# Mutating a nanobody against an Oscillospiraceae PqqD family protein

The starting design was a 122-residue nanobody (VHH) that sat with its CDR3 along an exposed strand of the target, a PqqD family protein from an Oscillospiraceae bacterium. All structures and binding effects here were computed, not measured.

Target: MPPWWPFRECKRRIDMIRSDEFIKRKIGTQFVIVAVGTASKKFSGMISVNSTGSFIWDQLEKNITMDELVAALTDYYDIDAETARRDAEGFVDTLKGVGAIAE

Starting nanobody: DVQLVESGGGSVQAGGSLRLSCAASGRTSSISAMAWFRQAPGKEREFVVAIDLSDGSTSYADSVKGRFTISVDNAKDTVYLQMNSLKPEDTAVYYCAAIRYSGRRLWSVNYWGLGTQVTVSS

Computed backbone of the complex, before any changes:
């Protein structure tokens, strides 16, 4: 398609990165993601995660898109892309809700 | 859901002892671990101790090892923190947390109790 084509829309890259005001800590047999600094005043809680949730958190250390995150999940785990996307979107939405994704 | 009520805070001289309690109620069957965190003024909330309810294993922050002991009652709905040889550096609001089993779900959101103040004077 030529670049002047009026109905062609450029796909916008939407990067996600975890906030450095949240840390992962092992408690018992699970990991938890805990708000520190000023984030602890906004979210009075913590998020416990299984190994897959811990993996997603690790992927969010660097800028990543949802498509790249889903690809990382399907490369590392034996799961289909639709399941990986649903799970990742749900977790990232929760992380956004508590302020764990940097804006 | 789960409600947490902390108690037992207060003021004590350095070298003294306090015993904190945290009573959990509601949907407690999903709780896999219980923990204490603390937050001193102007500092980050820090881990103090946790107990895994399935096997009783414990984990302590280095700063409290040998001085603090976590235990649970037989029903596993109340956790205690015995704090001995208290130091002024232990002054903080102490928060109980119930950590729910995430299982096949990737995550669970868990909330703090309201906290109980511990003040240790010189």
């Amino acid at each position: 398609m030529p670049p002047w084509w009026p109905f062609r829309e450029c796909k916008r890259r939407i990067d996600m990165i975890r906030s450095d005001e949240f840390i992962k800590r092992k408690i018992g047999t699970q990991f938890v993601i805990v708000a520190v600094g000023t984030a602890s005043k906004k979210f009075s809680g913590m998020i416990s995660v299984n190994s897959t949730g811990s993996f997603i958190w690790d992927q969010l250390e660097k800028n990543i898109t949802m498509d790249e995150l889903v690809a990382a999940l399907t490369d590392y785990y034996d799961i289909d892309a639709e399941t990986a996307r649903r799970d990742a979107e749900g977790f990232v939405d929760t992380l956004k809700g508590v302020g764990a994704i940097a804006e | 859901d789960v409600q947490l009520v902390e108690s037992g805070g207060g003021s004590v001289q350095a070298g003294g002892s306090l015993r904190l309690s945290c009573a959990a109620s509601g949907r407690t069957s999903s709780i896999s671990a219980m923990a204490w965190f603390r937050q001193a003024p102007g500092k980050e909330r820090e881990f103090v101790v946790a107990i895994d309810l399935s096997d009783g294993s414990t984990s302590y922050a280095d700063s409290v090892k040998g001085r603090f002991t976590i235990s649970v009652d037989n029903a596993k709905d109340t956790v205690y923190l015995q704090m001995n040889s208290l130091k002024p550096e232990d002054t903080a609001v102490y928060y109980c947390a119930a950590i729910r089993y995430s299982g096949r779900r990737l995550w669970s959101v868990n909330y703090w109790g309201l906290g109980t103040q511990v003040t240790v004077s010189s």

Numbering is sequential along each chain, without an antibody scheme. Binder L106, S108, N110 and W112 paired backbone to backbone with target N50, S48, M46 and S44, respectively. Binder I99 lay on target I27, V32 and M46, while binder W107 reached from target I47 to a neighboring helix. Each mutant was built on the current lead and compared with it.

## R104A and S108P

The predicted verdict on R104A with S108P was a severely impaired binder. No reliable pose emerged. In CDR3, R104 had only grazed target N50, but S108 had paired with the backbone of target S48. Proline lacks an amide hydrogen for such pairing, making it the likelier cause, though neither mutation was tested alone.

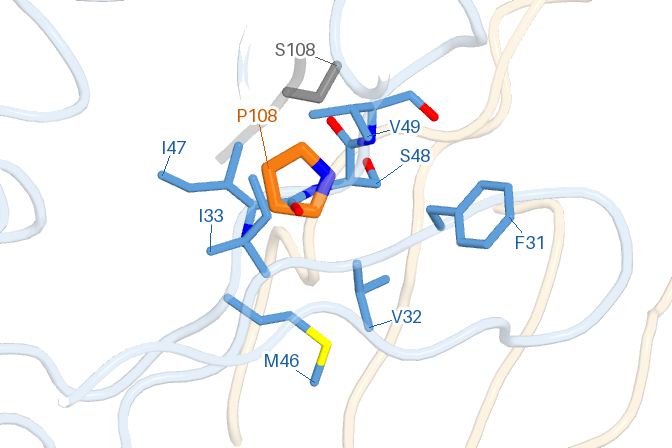
S108P overlaid on the starting pose near target M46 to V49, with the old side chain gray, the new one orange and target residues blue. Throughout, dashed lines are the polar contacts of just the one model drawn; only those that persist from model to model count as bonds in the text.

## S102A

With S102A installed, predicted binding was about the same. This CDR3 serine had hydrogen-bonded to target Q30 and N50. Alanine kept the backbone bond to Q30 and rested against target V49 and N50, so the hydroxyl seemed dispensable.

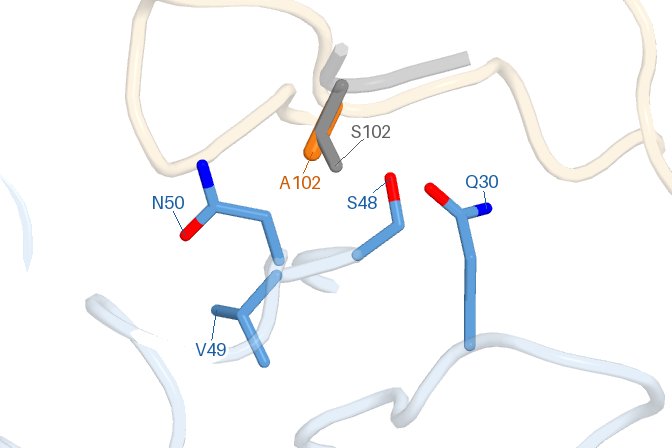
S102A beside target Q30, S48, V49 and N50.

## A50R

According to the model, A50R decreased binding. The CDR2 alanine had brushed target I27, and the mutant had no dependable pose. A long, charged side chain may have crowded that hydrophobic spot.

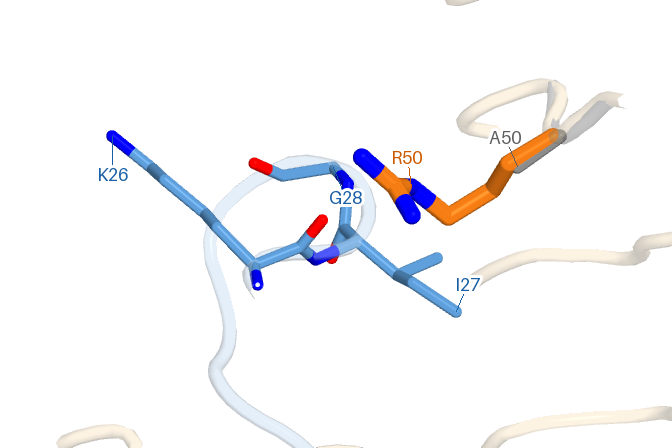
A50R overlaid on the starting pose near target K26, I27 and G28.

## I99N

I99N was judged a much poorer binder in the prediction. The CDR3 isoleucine had covered target I27, V32 and M46, whereas the mutant could not be placed confidently. A polar amide was probably ill suited to that greasy patch.

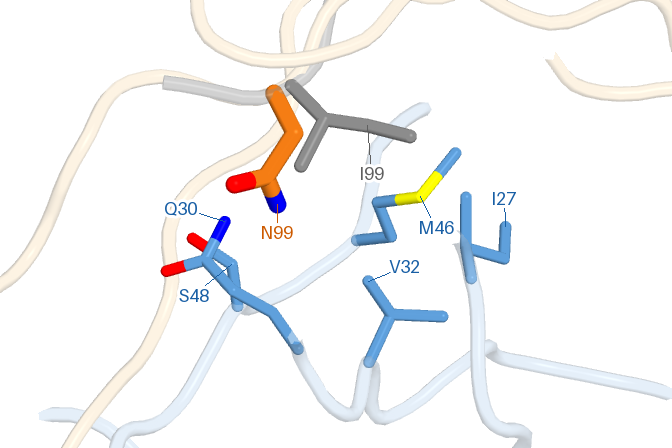
I99N overlaid on the starting pose among target I27, Q30, V32, M46 and S48.

## G103L

Carrying G103L, the nanobody was expected to bind about equally well. The CDR3 glycine's backbone bond to target N50 disappeared, and leucine found no lasting contact. Binder S32, R100 and S102 lost hydrogen bonds to target Q30 while binder Y101 settled against it, suggesting those bonds were replaceable.

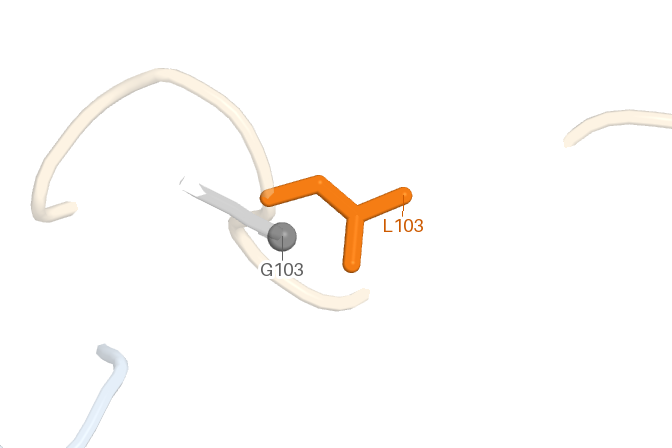
G103L, with no target residue close enough to draw.

## W107T

The model had W107T weakening binding. Tryptophan had packed against target I47, G90, F91 and T94 and hydrogen-bonded to T94. Threonine gave no trustworthy pose, presumably being too small to span strand and helix.

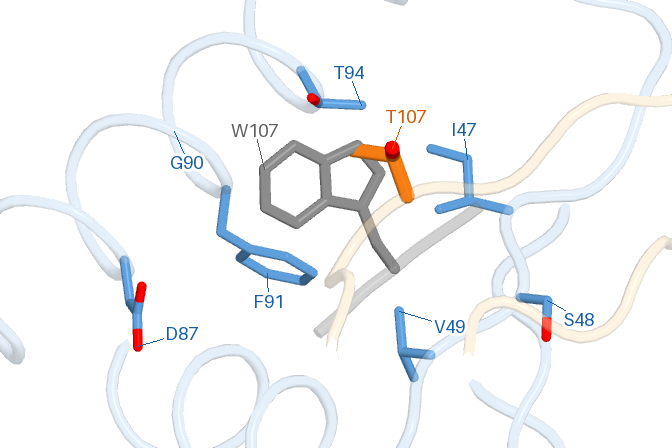
W107T near target I47, G90, F91 and T94.

## A33V and Y101M

The computed verdict on A33V with Y101M was an improved binder, and it became the current lead. In CDR1, V33 lightly touched target Q30 as well as I27, which alanine had already grazed. In CDR3, M101 skimmed Q30 just as tyrosine had. Binder R100 and S102 lost hydrogen bonds to Q30. These contacts neither explained the gain nor singled out either mutation.

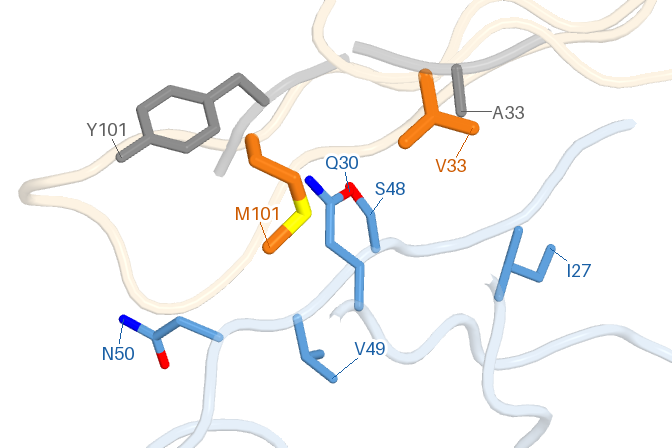
A33V and Y101M near target I27, Q30 and S48 to N50.

## S102L and Y111Q

With S102L and Y111Q in place, modelled binding hardly changed. Serine had by now only brushed target N50, whereas leucine lay against target S48, V49 and N50. Later in CDR3, glutamine gave up tyrosine's packing on target F43 and merely grazed target S44 and G45. The effects may have cancelled, or both may have been small.

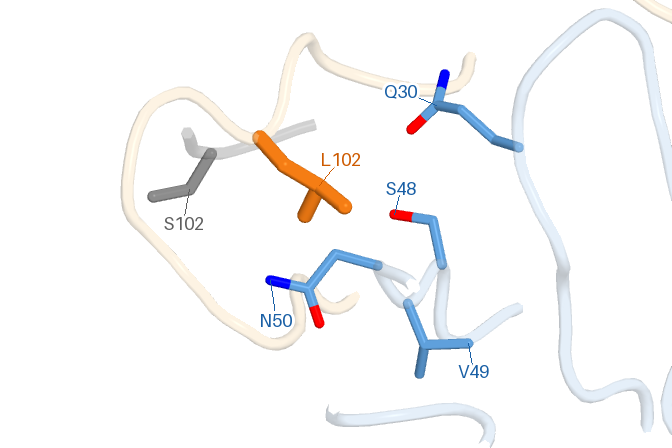
S102L beside target Q30, S48, V49 and N50.

## S108E

According to the prediction, S108E increased binding, so it joined the current lead. Glutamate kept serine's backbone bonds to target S48 and showed no new side-chain contact. Binder L106 shifted its packing from target G53 to N50, and binder R105 lost its bond to N50. The source of the gain was unclear.

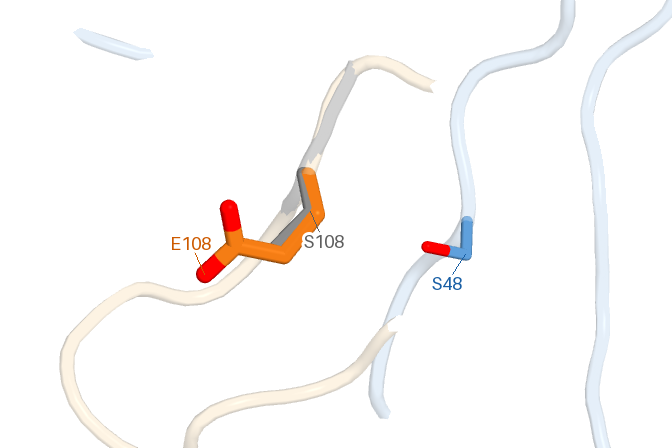
S108E beside target S48.

## I99N on the updated lead

Here I99N was rated a severely impaired binder by the model. Isoleucine had been touching target Q30 along with I27, V32 and M46, and asparagine again left no credible pose. The repeat strengthened the case for a hydrophobic side chain.

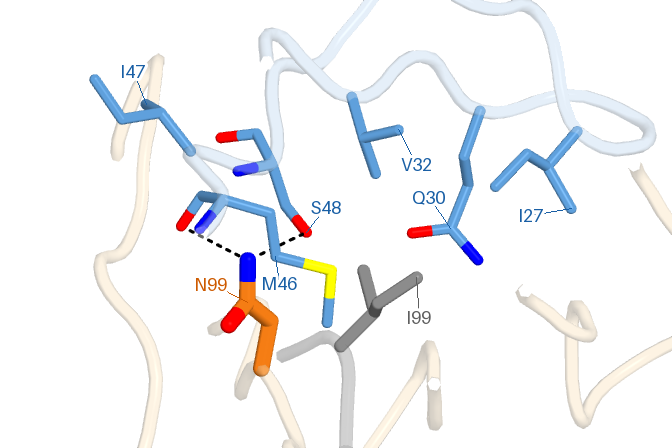
I99N among target I27, Q30, V32, M46 and S48.

## W107M

With W107M installed, the nanobody was predicted to be far inferior. Methionine still met target I47, F91 and T94 and reached target L95, but lost the G90 contact and the hydrogen bond to T94. Hydrophobicity alone seemed insufficient: like threonine, methionine lacked the broad indole ring and its NH donor.

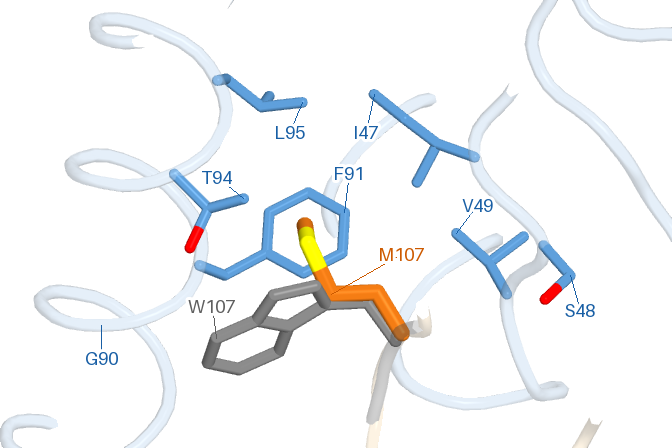
W107M near target I47, G90, F91, T94 and L95.

## N110L

In the model, N110L left binding essentially unaffected. This CDR3 position kept its backbone pairing with target M46, while side-chain hydrogen bonds to M46 and target S48 gave way to packing on M46. Binder S102 and R105 also gained bonds to target N50, which may have helped compensate.

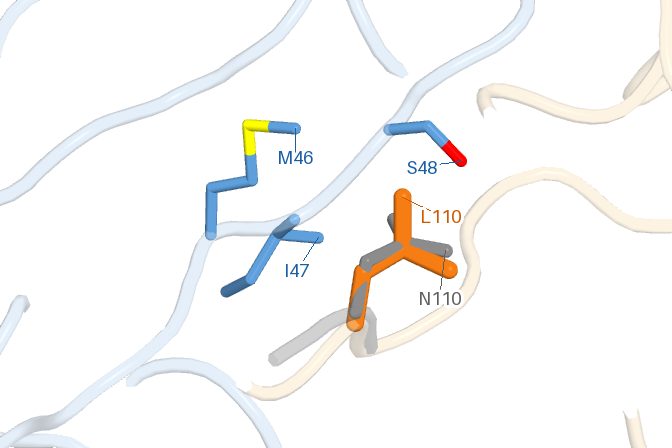
N110L beside target M46, I47 and S48.

## L106Q and W107R

The predicted verdict on L106Q with W107R was a much weaker binder. No convincing pose remained. Leucine had rested on target N50, T52 and D87, with tryptophan on the largely nonpolar patch around target F91. Losing tryptophan could have sufficed, given the earlier mutants, so glutamine's share was unknown.

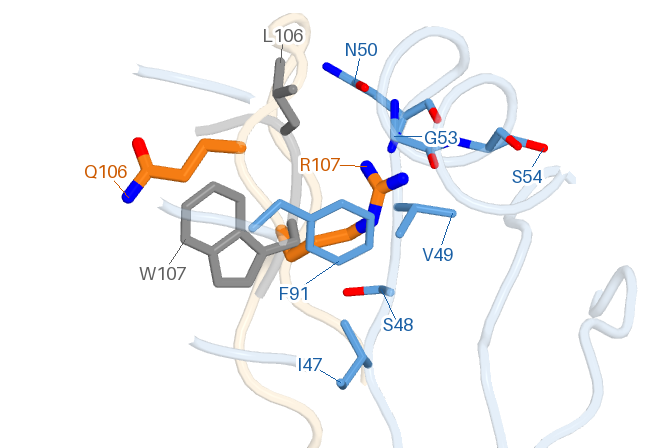
L106Q and W107R overlaid on the lead's pose near target I47 to N50, G53 and F91.

## L106V

With L106V, the nanobody was expected to be an equivalent binder. Valine kept the backbone pairing with target N50 and the packing on target T52 and D87, though it no longer packed against N50. A smaller hydrophobic residue apparently sufficed.

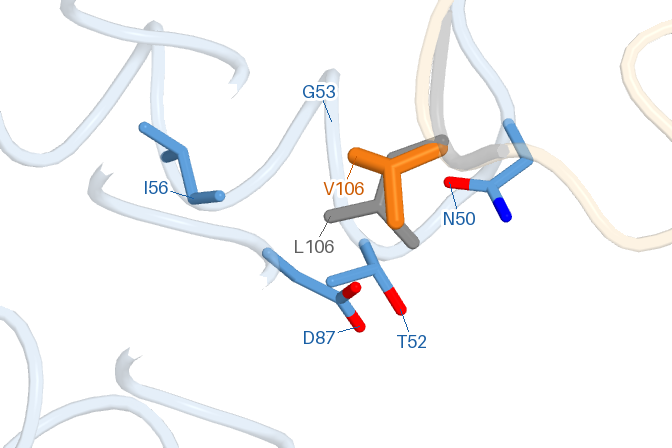
L106V near target N50, T52, G53 and D87.

## A97V

The model indicated that A97V strengthened binding, and it was carried into the current lead. At the base of CDR3, alanine had barely reached target M46, whereas valine packed against it. The extra methyl groups probably filled a gap beside the methionine.

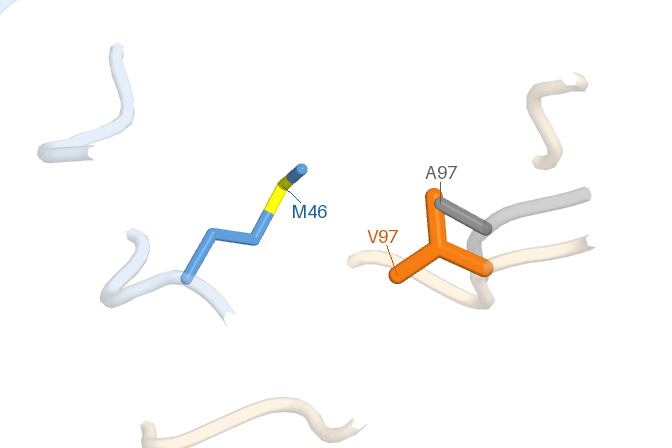
A97V beside target M46.

## M101Y

The reversion M101Y was computed to be an impaired binder. In the current lead, methionine lay across target Q30, S48, V49 and N50, while tyrosine only grazed Q30. Binder E108 and N110 each lost a hydrogen bond to the target strand too. The flexible chain seemed to fit better than the ring, suggesting that Y101M had contributed to the earlier paired gain.

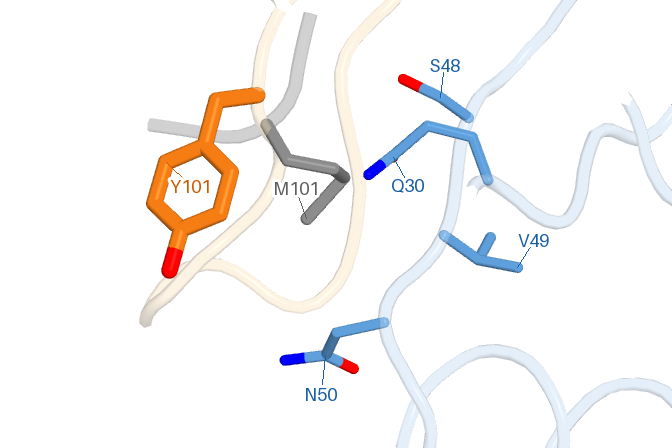
M101Y near target Q30, S48, V49 and N50.

## L106I and V109P

With L106I and V109P installed, predicted binding was far worse. The pose shifted, and binder F37 and F47 slipped off target I27. Isoleucine kept the backbone pairing with target N50 and packed on target T52, D87 and F91, but proline lost valine's contact with target F43. Since valine was tolerated at binder position 106, proline distorting the paired stretch was the likelier cause, though it was not isolated.

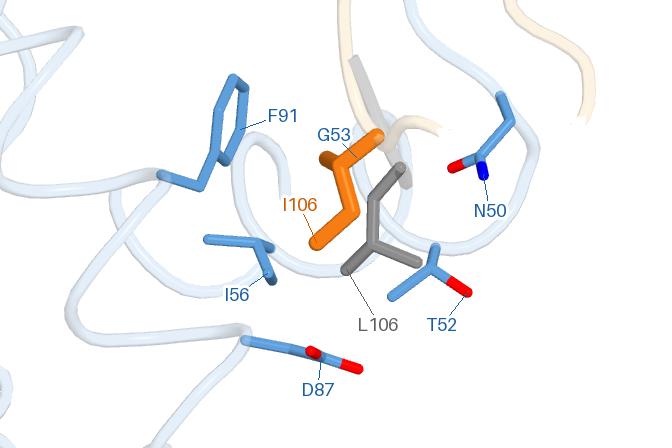
L106I near target N50, T52, D87 and F91.

## What this target wants

The best design overall carried A33V, A97V, Y101M and S108E. It had a confidently modelled interface and was predicted to bind far better than the start.

Final nanobody: DVQLVESGGGSVQAGGSLRLSCAASGRTSSISVMAWFRQAPGKEREFVVAIDLSDGSTSYADSVKGRFTISVDNAKDTVYLQMNSLKPEDTAVYYCVAIRMSGRRLWEVNYWGLGTQVTVSS

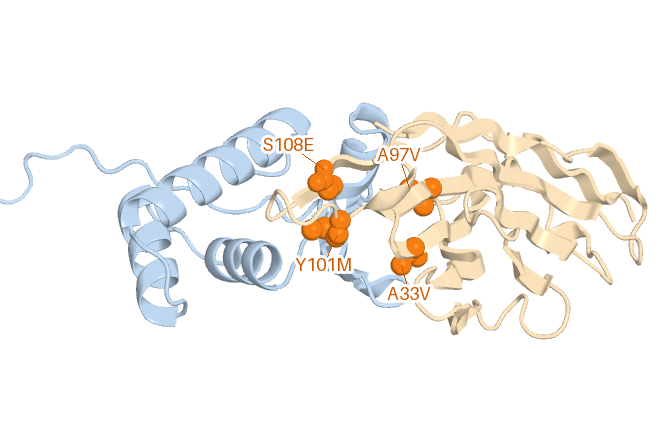
The whole final complex, with the target pale blue, the binder pale orange and side chains that differ from the start as orange spheres.

The predictions favored an extended CDR3 whose residues 106, 108, 110 and 112 paired with the target backbone from N50 to S44. They favored two anchors on the binder: tryptophan at 107, against target I47, G90, F91 and T94, and hydrophobic isoleucine at 99, over target I27, V32 and M46. Valine at binder 97 and methionine at 101 added useful packing. Glutamate was preferred at 108 for unclear reasons, and V33 was never assessed alone.

Binder positions 102, 103 and 110 tolerated nonpolar replacements, and 106 accepted valine. The predictions argued against replacing W107, making position 99 polar, putting arginine at binder 50 and, less certainly, introducing proline at 108 or 109.